# Substitutions in a minibinder against ribosomal protein uS10

The target is the eukaryotic small ribosomal subunit protein uS10.

Target sequence: MAAAPKDIEKPHVGDSASVHRIRITLTSRNVRSLENVCRDLINGAKNQNLRVKGPVRMPTKTLRITTRKTPCGEGSKTWDRFQMRIHKRIIDLHSPSEIVKKITSINIEPGVEVEVTIAN

Starting binder sequence: GPREEALEAALARYLTLRLQTRSRRASLLQAVEESRDGGGRARRIRAINREANRRLRIYDREFREAERRAAQ

Predicted starting complex, target first:
Amino acid sequence: MAAAPKDIEKPHVGDSASVHRIRITLTSRNVRSLENVCRDLINGAKNQNLRVKGPVRMPTKTLRITTRKTPCGEGSKTWDRFQMRIHKRIIDLHSPSEIVKKITSINIEPGVEVEVTIAN
Amino acid sequence: GPREEALEAALARYLTLRLQTRSRRASLLQAVEESRDGGGRARRIRAINREANRRLRIYDREFREAERRAAQ
């Protein structure tokens, strides 16, 4: 028995609701938390029958910070070096504003930073 | 047009500030949870939640004003 392919999932847009191209940029030092938040956002978008792309894994940024061990520069001239990795993911959505407000009402795990941009 | 661009900029700012506030709240609550200092724990949790909710209400109001401005 063959099942017909599903091809009727179309976004339903209200009368005056315009669909925005929304880019959610997520960064974190904690890869697990980052992946959890991305999964929750994508699942929420899929549950709302939205067109979603991602997560796109961007190159990990390594930040290196070199400081003096003493704030005033007295004493021996020793340096502290700190290194941290910043992981980055991008999710693109096509959504009316009301639906994206709902999707972005999730609980964000600690340590995950988010920025939203909208393109035409 | 310029009106649509202004509304989209307001929406992007609104969503960003909401999510950052929720993330900041989660980080602060985690720090309280991990603290061994039991004094004033409930008070600190209430203060964190109160401040986050206050900010969210401000952002909601600002965005509603931007929507009204765009509809004129």

All structures and binding effects described here come from computation, not measurement.

## Trial 1: Y14F+S23N

In the binder's first helix, Tyr14 rests against target Lys101, while Ser23 touches target Ile108 and hydrogen-bonds to the Val112 backbone. Predicted affinity falls sharply, so the starting sequence remains the working design. The variant has no reliable bound structure to show which substitution is responsible.

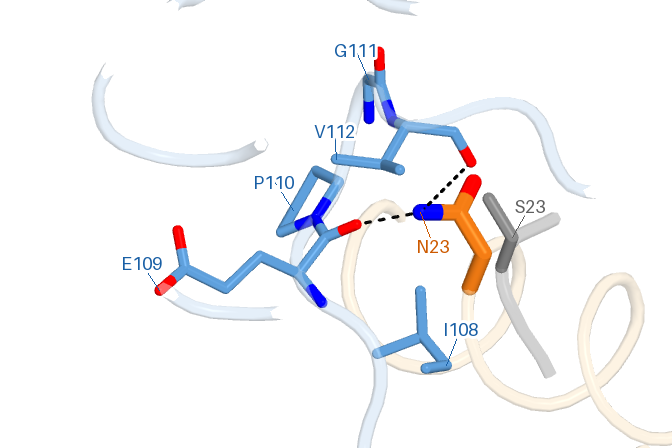
S23N beside target Ile108 to Val112, with the old side chain gray, the new one orange and target residues blue. These views use one predicted model apiece and draw its polar contacts as dashes; the text counts only contacts that most of the models share.

## Trial 2: E8W+T16H

Binder Glu8 hydrogen-bonds to target His20 and touches Ile118; binder Thr16 bonds to the target's Val116 backbone. The pair is predicted to be very harmful and is dropped. Its placement is uncertain, but the bulky rings may disrupt both hydrogen bonds.

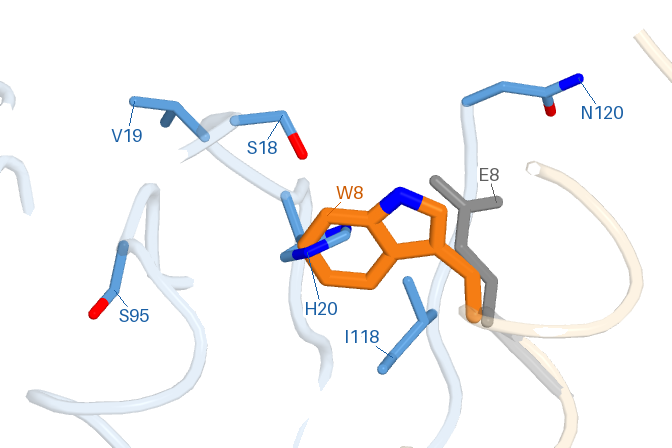
E8W, overlaid on the earlier pose, near target His20, Ile118 and Asn120.

## Trial 3: Y14F+S27Y

Binder Tyr14 contacts target Lys101, and binder Ser27 grazes target Pro110 and Gly111. The variant is inferior by the score and is set aside. Phe14 keeps its contact and Tyr27 only brushes Pro110, while binder Arg18 loses its hydrogen bond to target Ser105, a possible cause. Since Phe14 permits a defined complex here, S23N becomes the likelier culprit in the first trial.

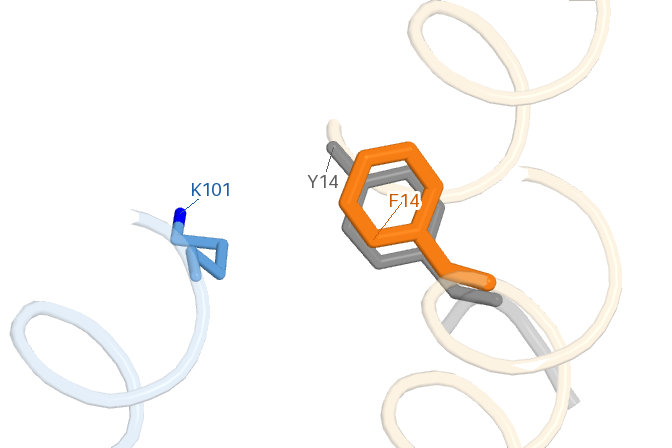
Y14F next to target Lys101.

## Trial 4: E8R+R64N

Binder Glu8 contacts target His20 and Ile118, whereas Arg64, in the binder's second helix, has no steady partner. Predicted affinity rises, and both substitutions enter the working design. Arg8 lies against target Ile118 and Asn120, and Asn64 grazes target Lys101. Arginine's reach may help, as may removing a positive charge near that lysine.

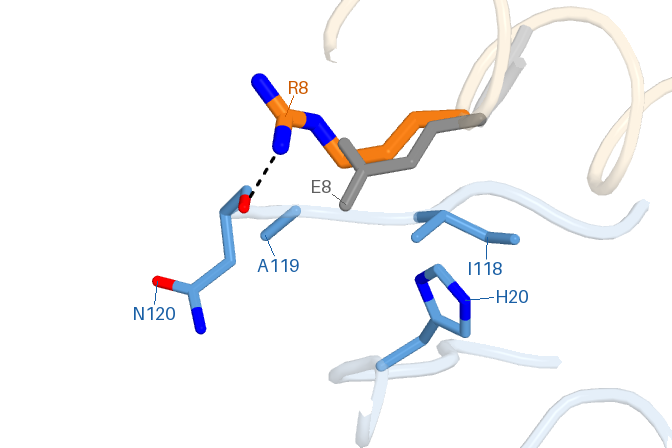
E8R among target His20, Ile118 and Asn120.

## Trial 5: S23T+S27M

Binder Ser23 and Ser27 face a target loop, the former contacting Ile108 and the Val112 backbone, the latter skimming Pro110 and Gly111. This variant is predicted to bind much more weakly and is discarded. No dependable complex emerges, leaving the cause unresolved.

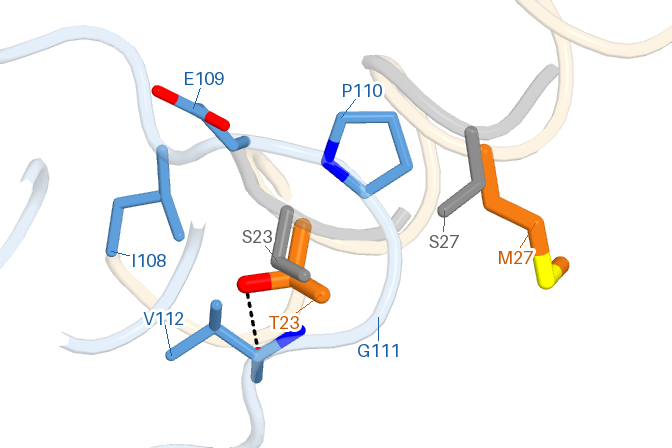
S23T+S27M along the target loop from Ile108 to Val112.

## Trial 6: L19A+S23T+A66V

Binder Leu19 nestles against target Thr104, Ile108 and Val114; binder Ser23 contacts target Ile108 and Val112, and binder Ala66 has no stable contact. The combination is predicted to be harmful and is not kept. Ala19 reaches only Val114, Thr23 retains only the backbone bond, and Val66 remains unengaged. Uncovering Ile108 may contribute, as may a lost bond from binder Gln20 to the Val114 backbone.

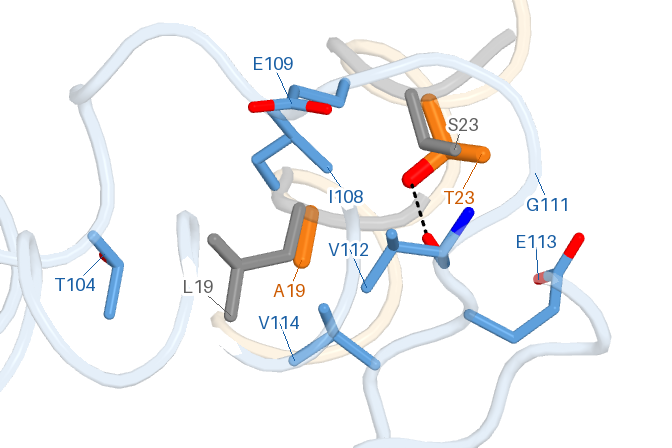
L19A+S23T with target Thr104, Ile108, Val112 and Val114.

## Trial 7: Y14A+L19A

Alanine replaces binder Tyr14, which touches target Lys101, and binder Leu19, which touches target Thr104, Ile108 and Val114. The result is predicted to bind more tightly and becomes the working design. Ala14 makes no steady contact, Ala19 keeps only Val114, and binder Leu11 and Gln20 also lose contacts. However, binder Asp60 gains a salt bridge to target Lys101, and binder Thr16 meets target Glu115. The smaller side chains may let the helices settle differently, although binder Arg18 now sits near the like-charged Lys101.

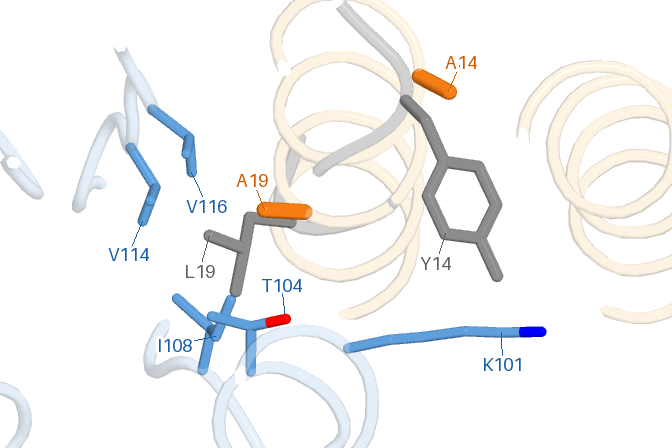
Y14A+L19A with target Lys101, Thr104, Ile108 and Val114.

## Trial 8: R18L+R22L+S23T

Binder Arg18 touches target Lys101 and hydrogen-bonds to Ser105, while binder Arg22 and Ser23 bond to the target backbone at Ser105 and Val112, respectively. By the score, the variant is far inferior, and the working design stands. It cannot be placed confidently; losing both arginine bonds to Ser105 at once is one possible explanation.

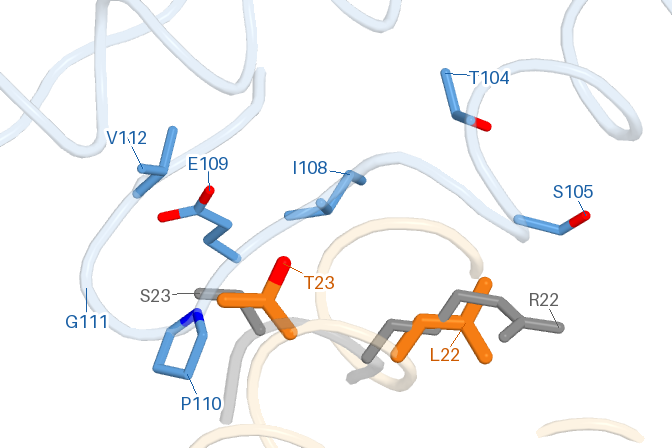
R22L+S23T near target Ser105, Ile108 and Val112.

## Trial 9: A12V+L15T

Binder Ala12 sits against target Thr117 and Ile118, and binder Leu15 against target Val100, Lys101 and Val116. Predicted affinity falls steeply, and neither substitution is retained. No trustworthy pose results. Valine may crowd the target strand, or the shorter, polar threonine may cover a hydrophobic patch poorly.

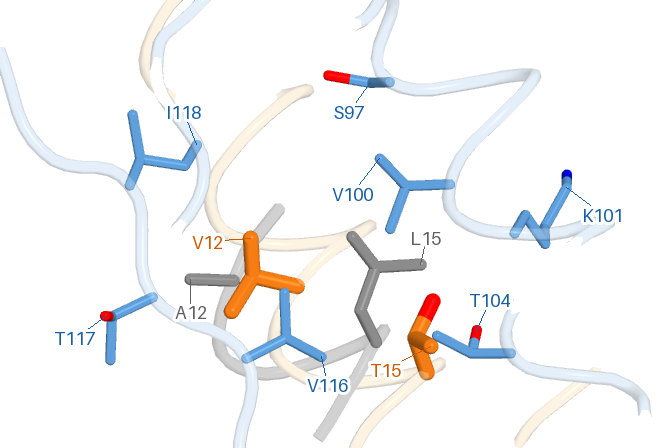
A12V+L15T facing target Val100, Lys101 and Val116 to Ile118.

## Trial 10: L11V+R18Y

Binder Leu11 touches target Ser97, and binder Arg18 contacts target Lys101 and Ser105. Much weaker binding is predicted, so the pair is dropped. Val11 touches target Ile118 instead, and Tyr18 stays against Lys101 without bonding to Ser105. Binder Gln20 regains its backbone bond, and these mixed changes do not readily explain so large a decline.

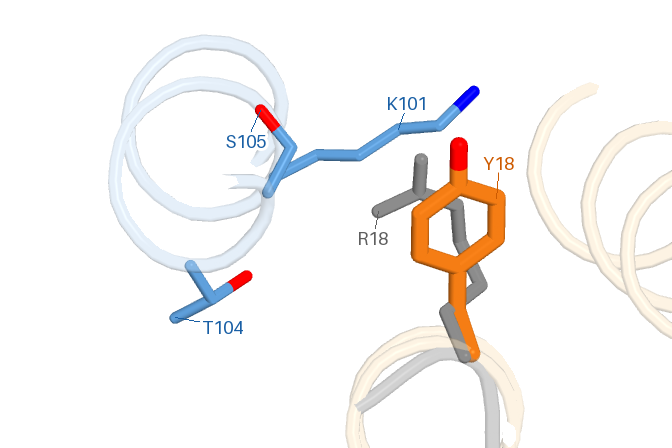
R18Y beside target Lys101, Thr104 and Ser105.

## Trial 11: R22Q+A26F

Binder Arg22 bonds to the backbone of target Ser105, and binder Ala26 rests on target Pro110. Together the substitutions are predicted to be strongly harmful and are rejected. Gln22 scarcely reaches Ser105, Phe26 meets target Asn107, and binder Ser27 now lies against Pro110. The large ring may not fit where alanine sits against the loop.

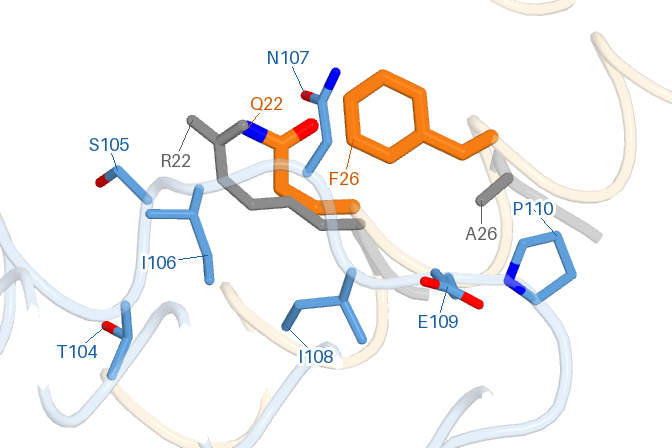
R22Q+A26F with target Ser105, Asn107 and Pro110.

## Trial 12: R22L+S23T+E67S

Binder Arg22 and Ser23 bond to the target backbone at Ser105 and Val112. Binder Glu67 bonds to target Ser97 but lies near the similarly negative target Glu98. The variant is superior by the score and becomes the working design. Leu22 contacts target Ser105 and Ile108, Thr23 preserves its bond, and Ser67 leaves the interface. Hydrophobic contact and reduced repulsion plausibly outweigh the lost bonds and binder Leu15's lost contact with target Val100. R22L+S23T also appears in trial 8, so the accompanying substitution evidently matters.

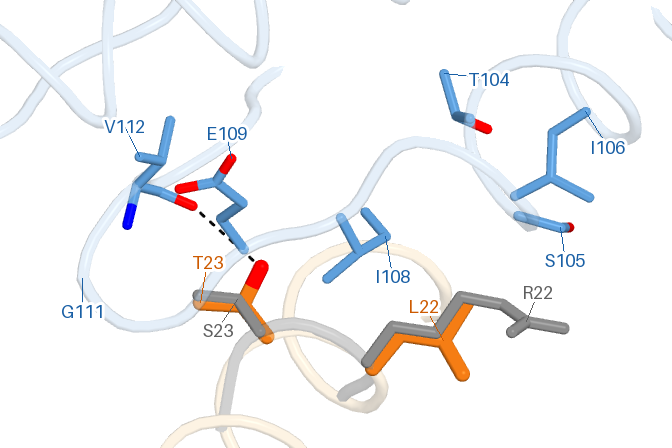
R22L+S23T against target Ser105, Ile108 and Val112.

## Trial 13: R8L+T16L+F63M

Binder Arg8 touches target Ile118 and Asn120, binder Thr16 contacts target Glu115 and the Val116 backbone, and binder Phe63 covers target Ser97, Glu98 and Lys101. Predicted affinity falls greatly, and all three substitutions are abandoned. The binding geometry is unresolved, though leucine cannot supply threonine's side-chain hydrogen bond and methionine lacks phenylalanine's broad face.

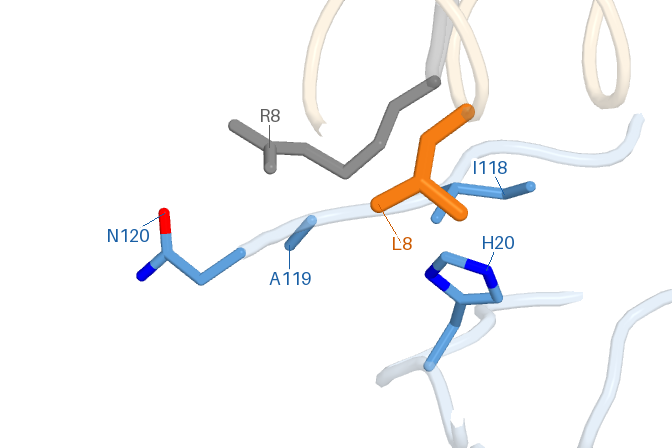
R8L, superimposed on the earlier pose, near target His20, Ile118 and Asn120.

## Trial 14: A12I+A19V+S27V

Binder Ala12 touches target Thr117 and Ile118, binder Ala19 touches target Val114, and binder Ser27 now bonds to the target's Gly111 backbone. The variant is predicted to bind far more weakly and is not adopted. With no reliable pose, crowding by the larger side chains is only an inference; all three are also beta-branched, which tends to destabilize helices.

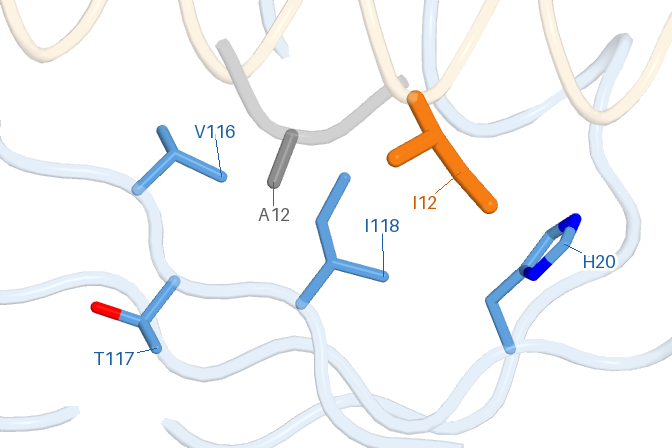
A12I beside target His20 and Val116 to Ile118.

## Trial 15: R18L+T23V

Binder Arg18 touches target Lys101 and bonds to Ser105, while binder Thr23 bonds to the target's Val112 backbone. The pair is predicted to be harmless but offers no clear gain, so the working design is unchanged. Leu18 lies against Lys101, Val23 against target Ile108, and binder Leu11 regains target His20. Added packing and less repulsion from Lys101 may offset the lost hydrogen bonds.

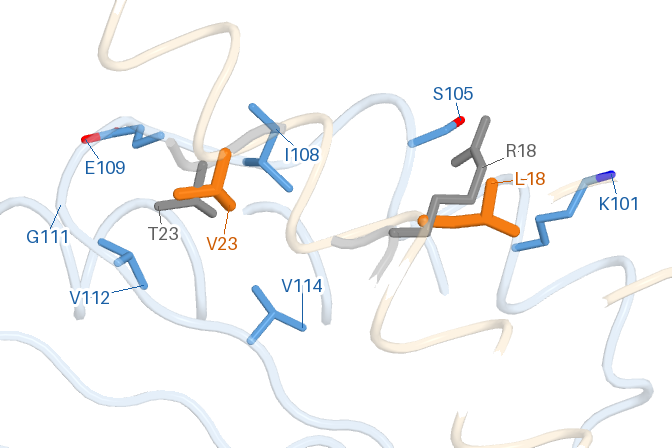
R18L+T23V with target Lys101, Ser105, Ile108 and Val112.

## Trial 16: R18Q+L22Q+S67E

Binder Arg18 contacts target Lys101 and Ser105, binder Leu22 contacts target Ser105 and Ile108, and binder Ser67 has no steady partner. Predicted affinity falls, and the set is dropped. Gln18 keeps Lys101 and Gln22 keeps Ile108, but neither holds Ser105. Glu67's restored bond to target Ser97 apparently does not compensate.

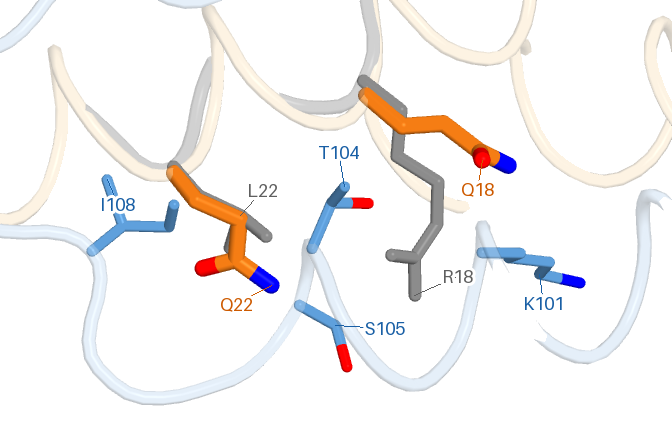
R18Q+L22Q near target Lys101, Ser105 and Ile108.

## Trial 17: R8D+A19I+A66V

Binder Arg8 rests against target Ile118 and Asn120, and binder Ala19 against target Val114; binder Ala66 makes no lasting contact. The variant is inferior by the score and is not carried forward. Asp8 loses Asn120, Ile19 adds target Thr104, and Val66 gains no partner. Binder Thr23 loses its backbone bond, suggesting that isoleucine may shift the helix.

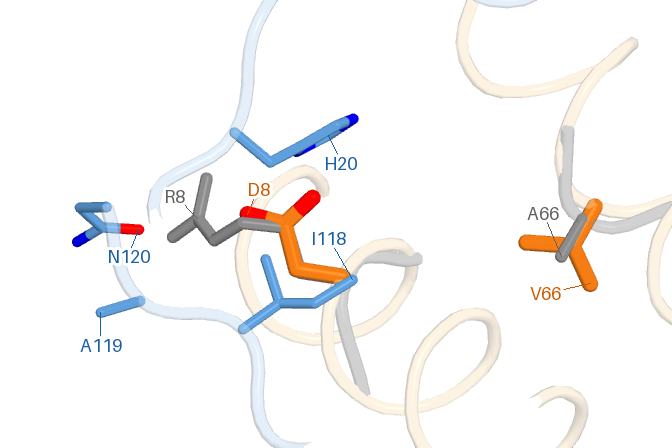
R8D+A66V, with target His20 and Ile118 to Asn120.

## Trial 18: L15Y+T23Y

Binder Leu15 lies against target Lys101 and Val116, and binder Thr23 bonds to the target's Val112 backbone. The tyrosines are predicted to be severely harmful and are discarded. No credible complex is obtained, possibly because one or both rings are too large for these sites.

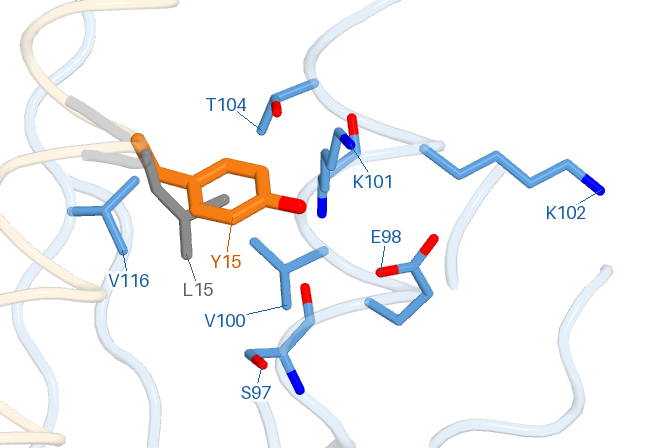
L15Y, overlaid on the earlier pose, among target Val100, Lys101 and Val116.

## The final design and what the predictions favor

The best design comes from trial 12 and carries E8R+Y14A+L19A+R22L+S23T+R64N+E67S. It is predicted to bind far more tightly than the start, with a confidently modelled interface.

Final binder sequence: GPREEALRAALARALTLRAQTLTRRASLLQAVEESRDGGGRARRIRAINREANRRLRIYDREFNEASRRAAQ

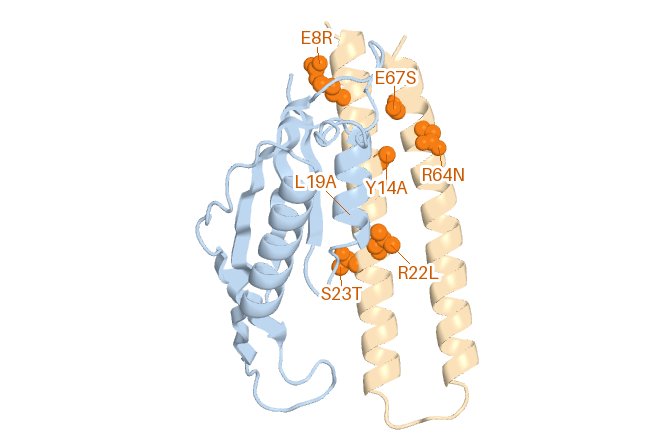
The final complex, with the target pale blue, the binder pale orange and side chains that differ from the start as orange spheres.

The predictions favor a binder whose first helix follows the target's Val114 to Ile118 strand and Ile108 to Val112 loop. Because substitutions are tested in groups, individual preferences remain inferences. Small binder residues suit positions 12, 19 and 26, while Thr16, Thr23 and Ser27 offer hydroxyl groups to the target backbone. Leucine suits binder positions 11, 15 and 22, and a long arginine at position 8 reaches target Ile118 and Asn120. Binder Arg18 bonds to target Ser105, although leucine there is tolerated together with valine at position 23.

Against the target helix, the predictions favor binder Phe63 for packing, Asp60 for pairing with target Lys101, a small residue at binder position 14, and neutral ones at 64 and 67. They disfavor combinations that put aromatic rings at binder positions 8, 15, 16, 18, 23, 26 or 27, enlarge binder Ala12, or give up contact with target Ser105 from both positions 18 and 22.